Q: A tyrosine sits on a strand of my target, an FeS cluster biogenesis domain-containing protein from Halothiobacillus.

The target sequence is MNTLIDTAVKQAELRAQNLPTDERLKITPAAASHILRTLADQQNALGLRVGVAKSGCSGFGYVMDFAQSVAPNDFVFVTQTPSGEGVLVVCDESSFAMLKGSTLDYVVNGLSRLLQFSNPNVVDSCGCGESFTVKEENPIHV

The starting minibinder is SRLLRLAYRRSLRRVRRWMRRLARRGINARLEGAIARRTSKGRAEVNFQVDYRDANGRAKIRLFQFFVNLRALLHAHQ

Co-folded model of the target and the binder:
Amino acid sequence: MNTLIDTAVKQAELRAQNLPTDERLKITPAAASHILRTLADQQNALGLRVGVAKSGCSGFGYVMDFAQSVAPNDFVFVTQTPSGEGVLVVCDESSFAMLKGSTLDYVVNGLSRLLQFSNPNVVDSCGCGESFTVKEENPIHV
Amino acid sequence: SRLLRLAYRRSLRRVRRWMRRLARRGINARLEGAIARRTSKGRAEVNFQVDYRDANGRAKIRLFQFFVNLRALLHAHQ
Repeated sequence: MNTLIDTAVKQAELRAQNLPTDERLKITPAAASHILRTLADQQNALGLRVGVAKSGCSGFGYVMDFAQSVAPNDFVFVTQTPSGEGVLVVCDESSFAMLKGSTLDYVVNGLSRLLQFSNPNVVDSCGCGESFTVKEENPIHV
Repeated sequence: SRLLRLAYRRSLRRVRRWMRRLARRGINARLEGAIARRTSKGRAEVNFQVDYRDANGRAKIRLFQFFVNLRALLHAHQ
């Protein structure tokens, strides 16, 4: 059983390694740690699964949970928590088309704290980077 | 900025409507956080994180990301 899962993971990791480095999905150590804390109690998971979901007319959303398996044509990326634990990140092919080159981070802005994707192909270009969380103060350190 | 706040409120109504649909199915979602920012002249990006457990009891994180045309928002305000 583990041998079949290991083969599927290795094949998916190889597919990801064949991507240009700037197209790979990145998950920061802070984001990985936050996700694992939020999804604690998930047993037998292979890693984090990330994907996209349409959220109506003018936007889309991202969905995350624990990966229980790796499907044909999935990509697997390796990331680490701040303590150095290796974490597998699994992304299906159709979701990856929308997430190419994106970084998932844990952003703290004043009193607001959330996971956030940053897609370098999307113009975040005003350069102002204004945030509406209204208390745009630095986050409280742990 | 006033337009950025309007973009936030417009987007928040959509997120809350989505959460209410889950609540009608017995799934209580929690709005964990929200950030709105200007990404280019005339556009805003509004992000939300919503945490919930699905019908099978599995933890899920849903991130909403909206791009709002601020010029269109200004014209609708007039």

What evidence is there?

A: Every structure and outcome here comes from prediction, with no binding measurements behind it.

Q: Tell me if I35L, L63N and Q65I together compromise binding.

A: Yes, predicted binding falls sharply, and no reliable pose remains. In the baseline, binder Ile35 rests against target Val107, Asn109 and Leu114, Leu63 against target Tyr62, Met64, Leu115 and Phe117, and Gln65 hydrogen-bonds to target Tyr62. Polar asparagine probably suits that hydrophobic patch poorly, but no mutation is isolated.

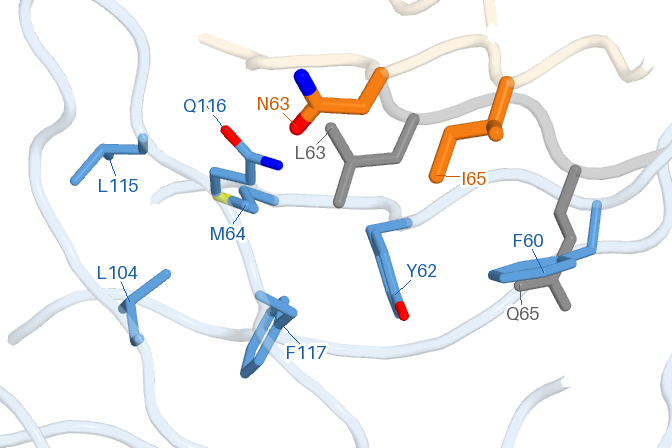
L63N and Q65I, with old side chains gray and new ones orange, near target Tyr62, Met64 and Phe117 in blue. Only one of the repeated predictions is pictured each time, with dashes for its possible hydrogen bonds; some don't hold up in repeat predictions, and the text doesn't count them.

Q: Should I prioritize Q49Y?

A: No, expected binding drops steeply. Binder Gln49, on strand 2, lies against target Leu114 and Leu115 and hydrogen-bonds to the latter's backbone. Tyrosine may be too large there, though the variant cannot be placed with confidence.

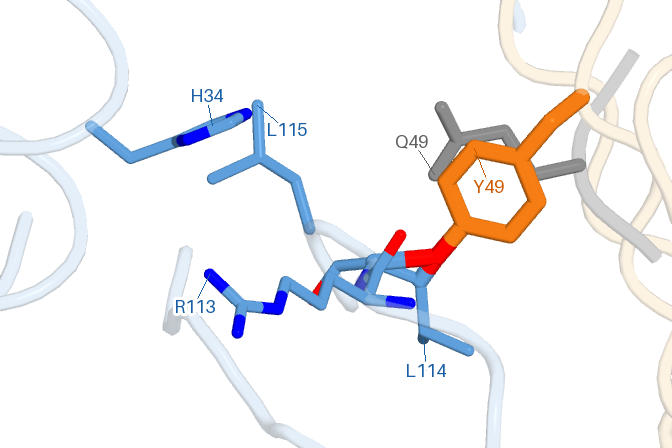
Q49Y beside target His34, Leu114 and Leu115.

Q: Does the R14E, Q65F variant bind more tightly or more loosely?

A: Far more loosely, in the prediction. Binder Arg14 hydrogen-bonds to target Ser58 in the baseline, and phenylalanine cannot reproduce Gln65's side-chain bond to target Tyr62. With no dependable pose, this step cannot separate the two.

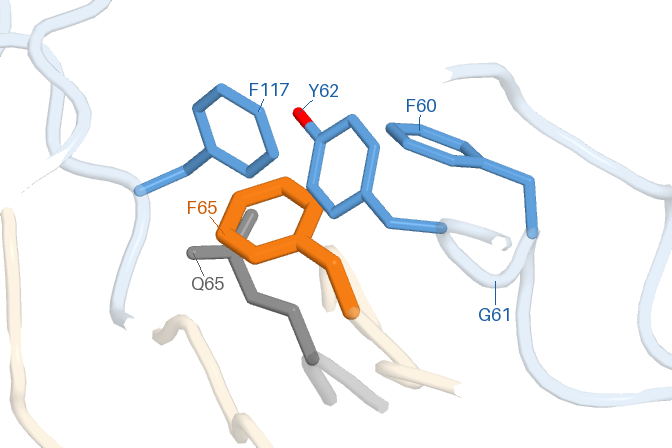
Q65F near target Phe60, Tyr62 and Phe117.

Q: Does L4I weaken or strengthen the grip?

A: Neither, as modelled. Neither side chain at this helix position holds a steady target contact. The pose shifts, and binder Arg14 gains a salt bridge to target Glu130, without evident benefit.

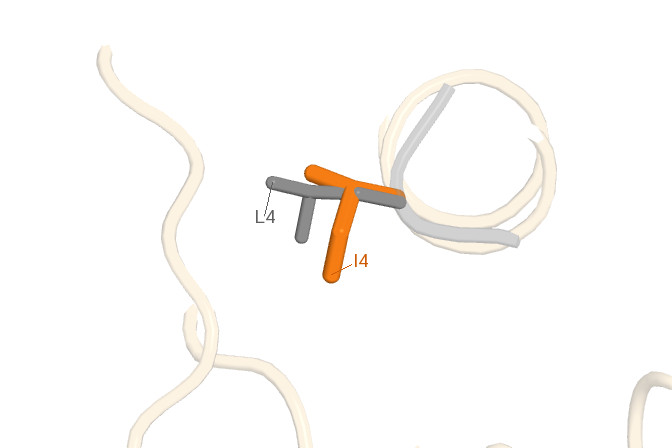
L4I, with the old binder overlaid on the new pose.

Q: Report the expected outcome of R5F, T39Q and N47E.

A: Likely much impaired, with no convincing pose. Of the original binder residues, only Asn47 has a steady partner, target Gln116. A negative charge there may be unwelcome, but the other mutations could contribute.

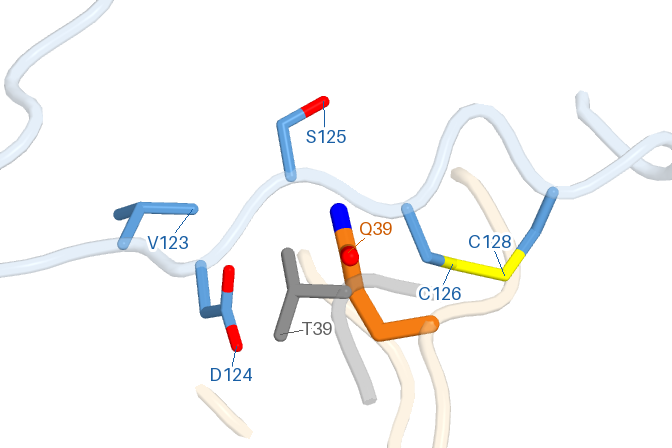
T39Q near target Val123, Asp124 and Ser125.

Q: Tell me whether R14E alone affects binding.

A: It doesn't appear to in the prediction. The hydrogen bond to target Ser58 goes, and glutamate only grazes Cys57 and Ser58 in a shifted pose. That bond seems dispensable, which points to Q65F as the main cause of the earlier pair's loss.

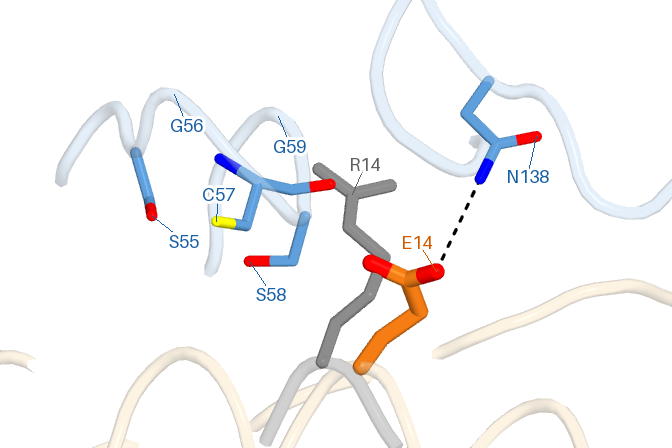
R14E beside target Cys57 and Ser58.

Q: Do R37W and I61F compromise binding?

A: Yes, computed binding weakens. Binder Trp37 meets target Ser131. Binder Phe61 keeps the backbone pairing with target Met64 but trades Thr38 and Leu115 for target Phe66. The binder shifts, losing Gln49's hydrogen bond and Leu63's contact with target Phe117, so the added bulk may disturb neighboring contacts.

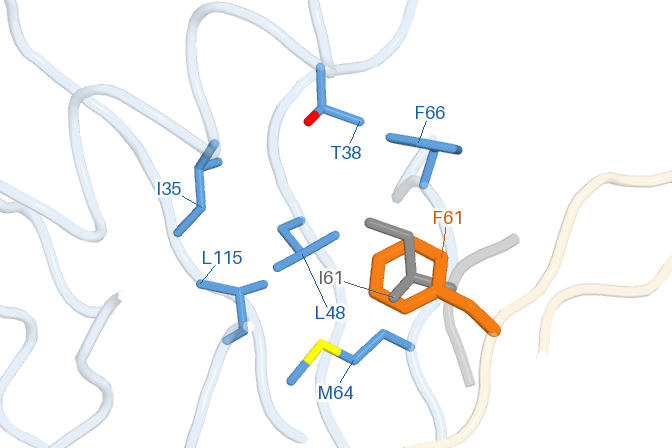
I61F among target Thr38, Met64, Phe66 and Leu115.

Q: Is F67V worth prioritizing?

A: Not particularly; predicted binding is unchanged. Binder Phe67 leans on target Val122, whereas the smaller valine just brushes Ser125 as the pose moves. The ring seems optional.

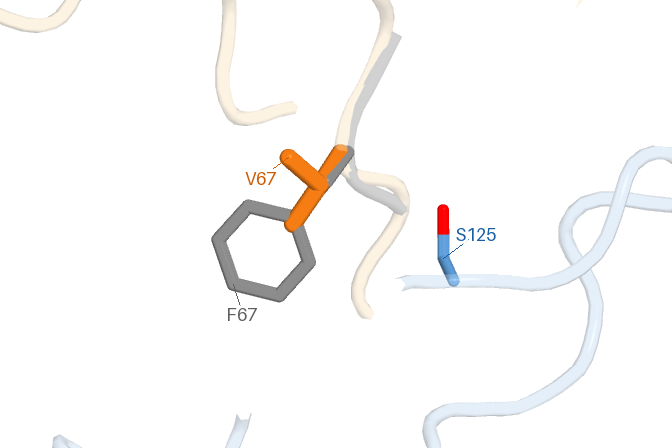
F67V near target Ser125, with the old binder overlaid on the new pose.

Q: Is binding tighter or looser with R14T, A34F and Q65M?

A: Looser, as modelled. Binder Thr14 meets target Gly129 and Glu130, and Phe34 retains the backbone bond to target Ser112. Binder Met65 moves to target Val122, giving up the Tyr62 hydrogen bond and backbone pairing with Phe60. That loss of strand pairing is a plausible, unisolated cause.

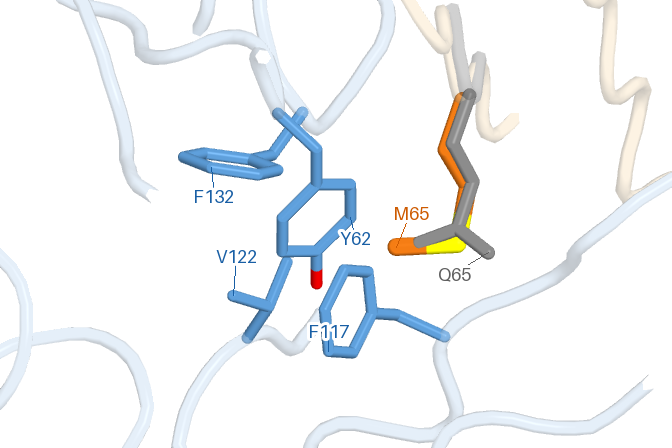
Q65M near target Tyr62 and Val122, with the old binder overlaid on the new pose.

Q: Do N47S and Q49H weaken or strengthen the grip?

A: They weaken the predicted grip. Binder His49 preserves glutamine's contacts and adds target His34, but the shorter Ser47 hardly reaches target Gln116. Binder strand 1 also slips from target Ser112 and Val107 toward Ser131 and Val134. Either mutation could be responsible.

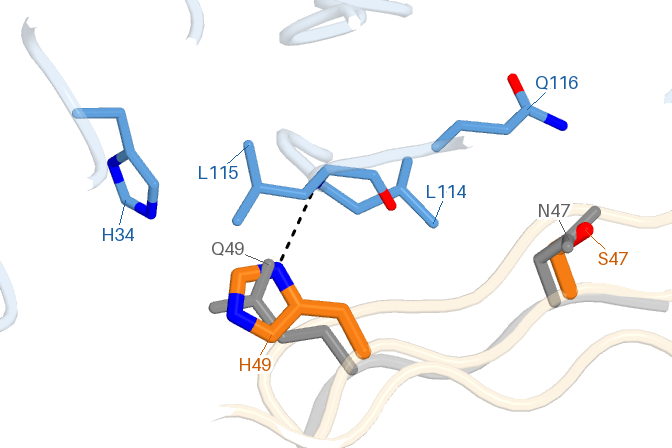
Q49H and N47S beside target His34, Leu114, Leu115 and Gln116.

Q: What is the expected outcome of L63K?

A: Likely far below the baseline, with no trustworthy pose. This single mutation puts a charge where binder Leu63 nestles among target Tyr62, Met64, Leu115 and Phe117. Like the asparagine variant, it suggests that this patch needs a hydrophobic partner.

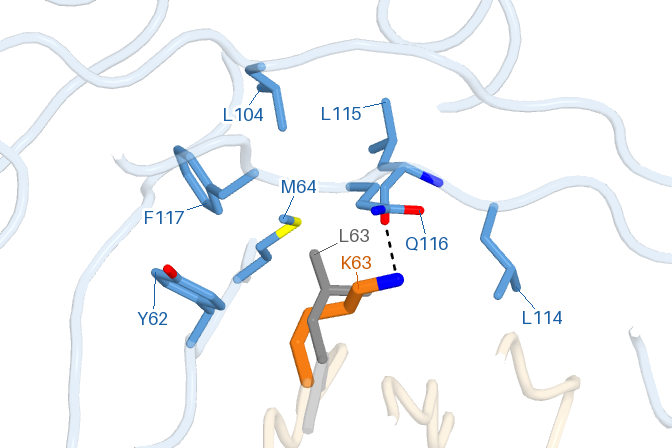
L63K among target Tyr62, Met64, Leu115 and Phe117.

Q: Do R5L, A59Q and Q65Y affect binding?

A: They seem to: computed binding weakens greatly, and the pose becomes uncertain. In the baseline, binder Arg5 has no steady partner and Ala59 touches target Leu39. Losing Gln65's fit against target Tyr62 is again suspect, though a larger residue at binder position 59 could also matter.

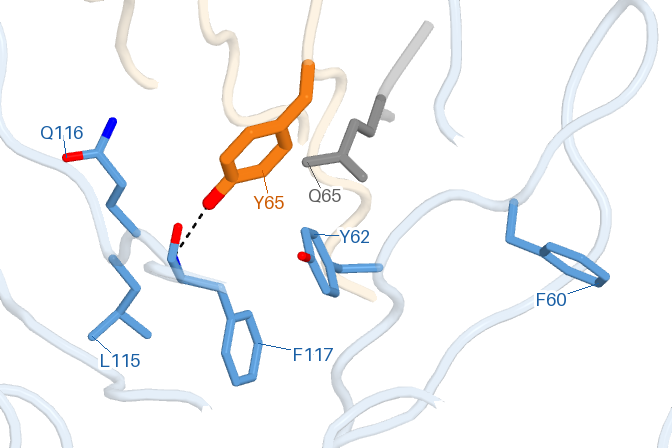
Q65Y near target Phe60, Tyr62 and Phe117.

Q: Tell me if G33N with I35S compromises binding.

A: It doesn't; predicted binding strengthens, and the pair becomes the baseline. Binder Asn33 settles against target Leu114, which glycine scarcely reaches. Binder Ser35 leaves isoleucine's patch for target Thr133, while Ala34 switches its backbone bond from target Ser112 to Val134. A similar switch accompanies the loss with N47S and Q49H, so it cannot alone explain the gain.

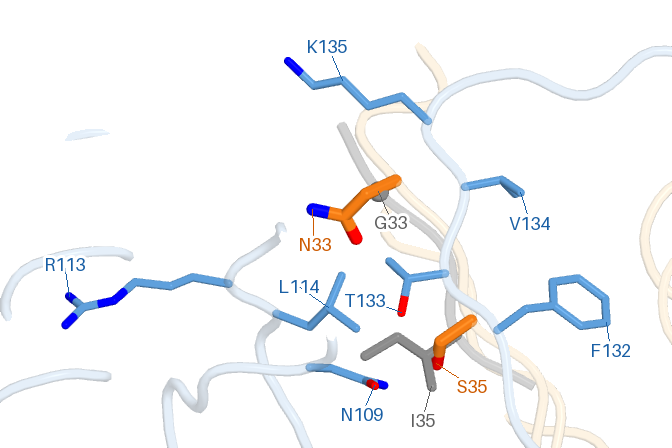
I35S and G33N near target Leu114, Thr133 and Val134.

Q: Should I prioritize F64M?

A: There is no particular reason to; expected binding holds level and the baseline stays. Both side chains merely skim target Phe60, so little seems at stake, although binder Gln65 stops resting against target Tyr62.

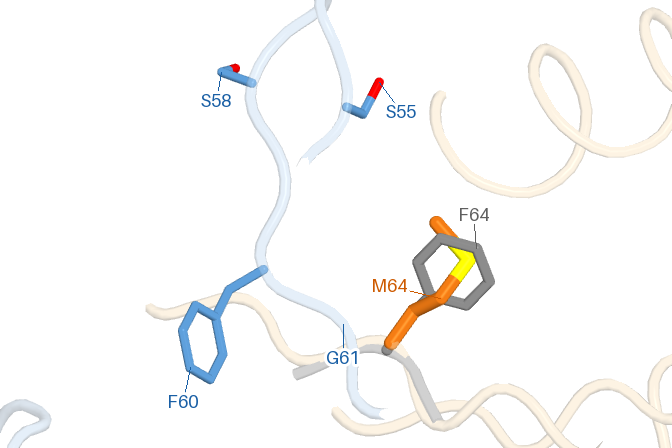
F64M beside target Ser55 and Phe60.

Q: Does R62F bind more tightly or more loosely than the baseline?

A: More tightly, by prediction, and it is carried forward. Binder Arg62 hydrogen-bonds to target Ser55 and touches Gly61; phenylalanine covers Ala53, Ser55 and Gly61. These small residues probably offer a shallow surface suited to a flat ring. As the pose shifts, binder Trp18 reaches target Ser55 and Asn33 bonds to the backbone of target Arg113, while the binder's N-terminal end loses contacts.

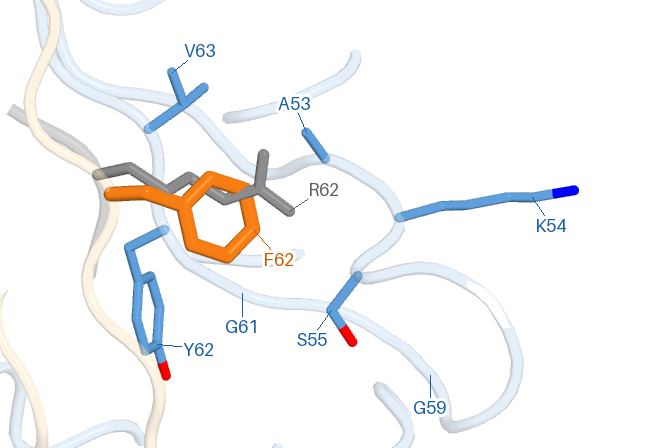
R62F near target Ala53, Ser55 and Gly61.

Q: Do Y8F, S35I and F66Y weaken or strengthen the grip?

A: They strengthen the modelled grip, and all are kept. Binder Ser35 has only glancing contacts by now, whereas restored isoleucine lies against target Val107, Asn109, Ser112 and Leu114. Binder position 8 has no steady contact either way, and Tyr66 mostly loses phenylalanine's contacts with target Glu130 and Ser131. Binder Asn47 gains a hydrogen bond to target Gln116, and Gln65 returns against target Tyr62. Refilling the largely hydrophobic patch is a likely explanation, though not isolated.

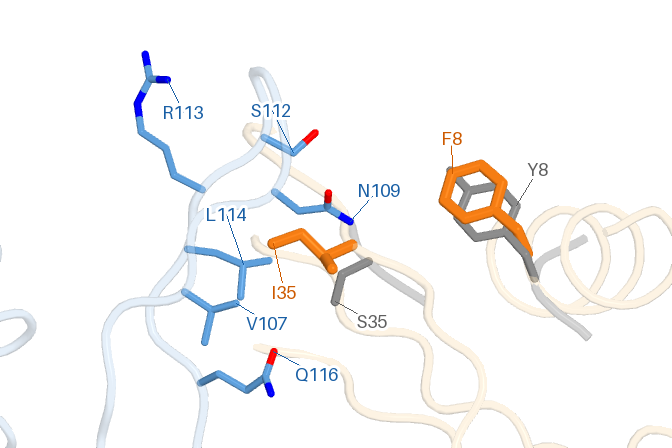
S35I and Y8F, with target Val107, Asn109, Ser112 and Leu114.

Q: Which design is best overall?

A: The one carrying Y8F, G33N, R62F and F66Y, predicted to bind far better than the start, with a confident interface.

Its sequence is SRLLRLAFRRSLRRVRRWMRRLARRGINARLENAIARRTSKGRAEVNFQVDYRDANGRAKIFLFQYFVNLRALLHAHQ

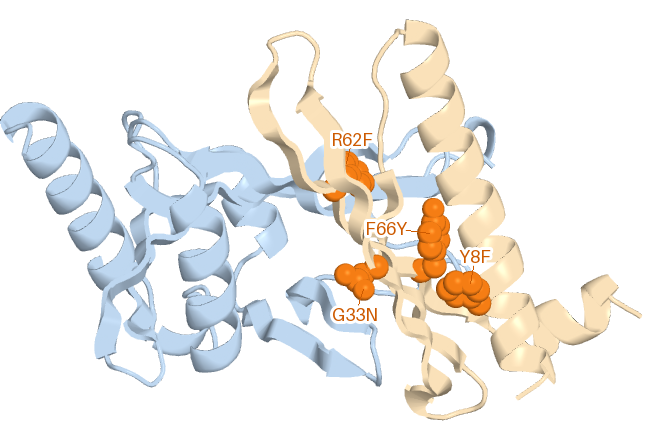
The final complex, with the target pale blue, the binder pale orange and side chains differing from the start as orange spheres.

Q: What does this target want from a binder?

A: The predictions favor a strand whose Ile61 and Leu63 pair with the backbone of target Met64 and Tyr62. Along that binder strand, they favor hydrophobic leucine at 63, an aromatic ring at 62 over target Ala53, Ser55 and Gly61, and glutamine at 65, which ends up against target Tyr62 and bonded to the backbone of Phe117. Around target Leu114, the preferred binder combines polar Asn33, Asn47 and Gln49 with hydrophobic Ile35, although serine at 35 also appears in an improved design.

They disfavor lysine at binder position 63 and tyrosine at 49. Every variant replacing Gln65 also fares worse, though always alongside other mutations. Binder positions 4, 14, 64 and 67 tolerate the single mutations tried, with no predicted gain.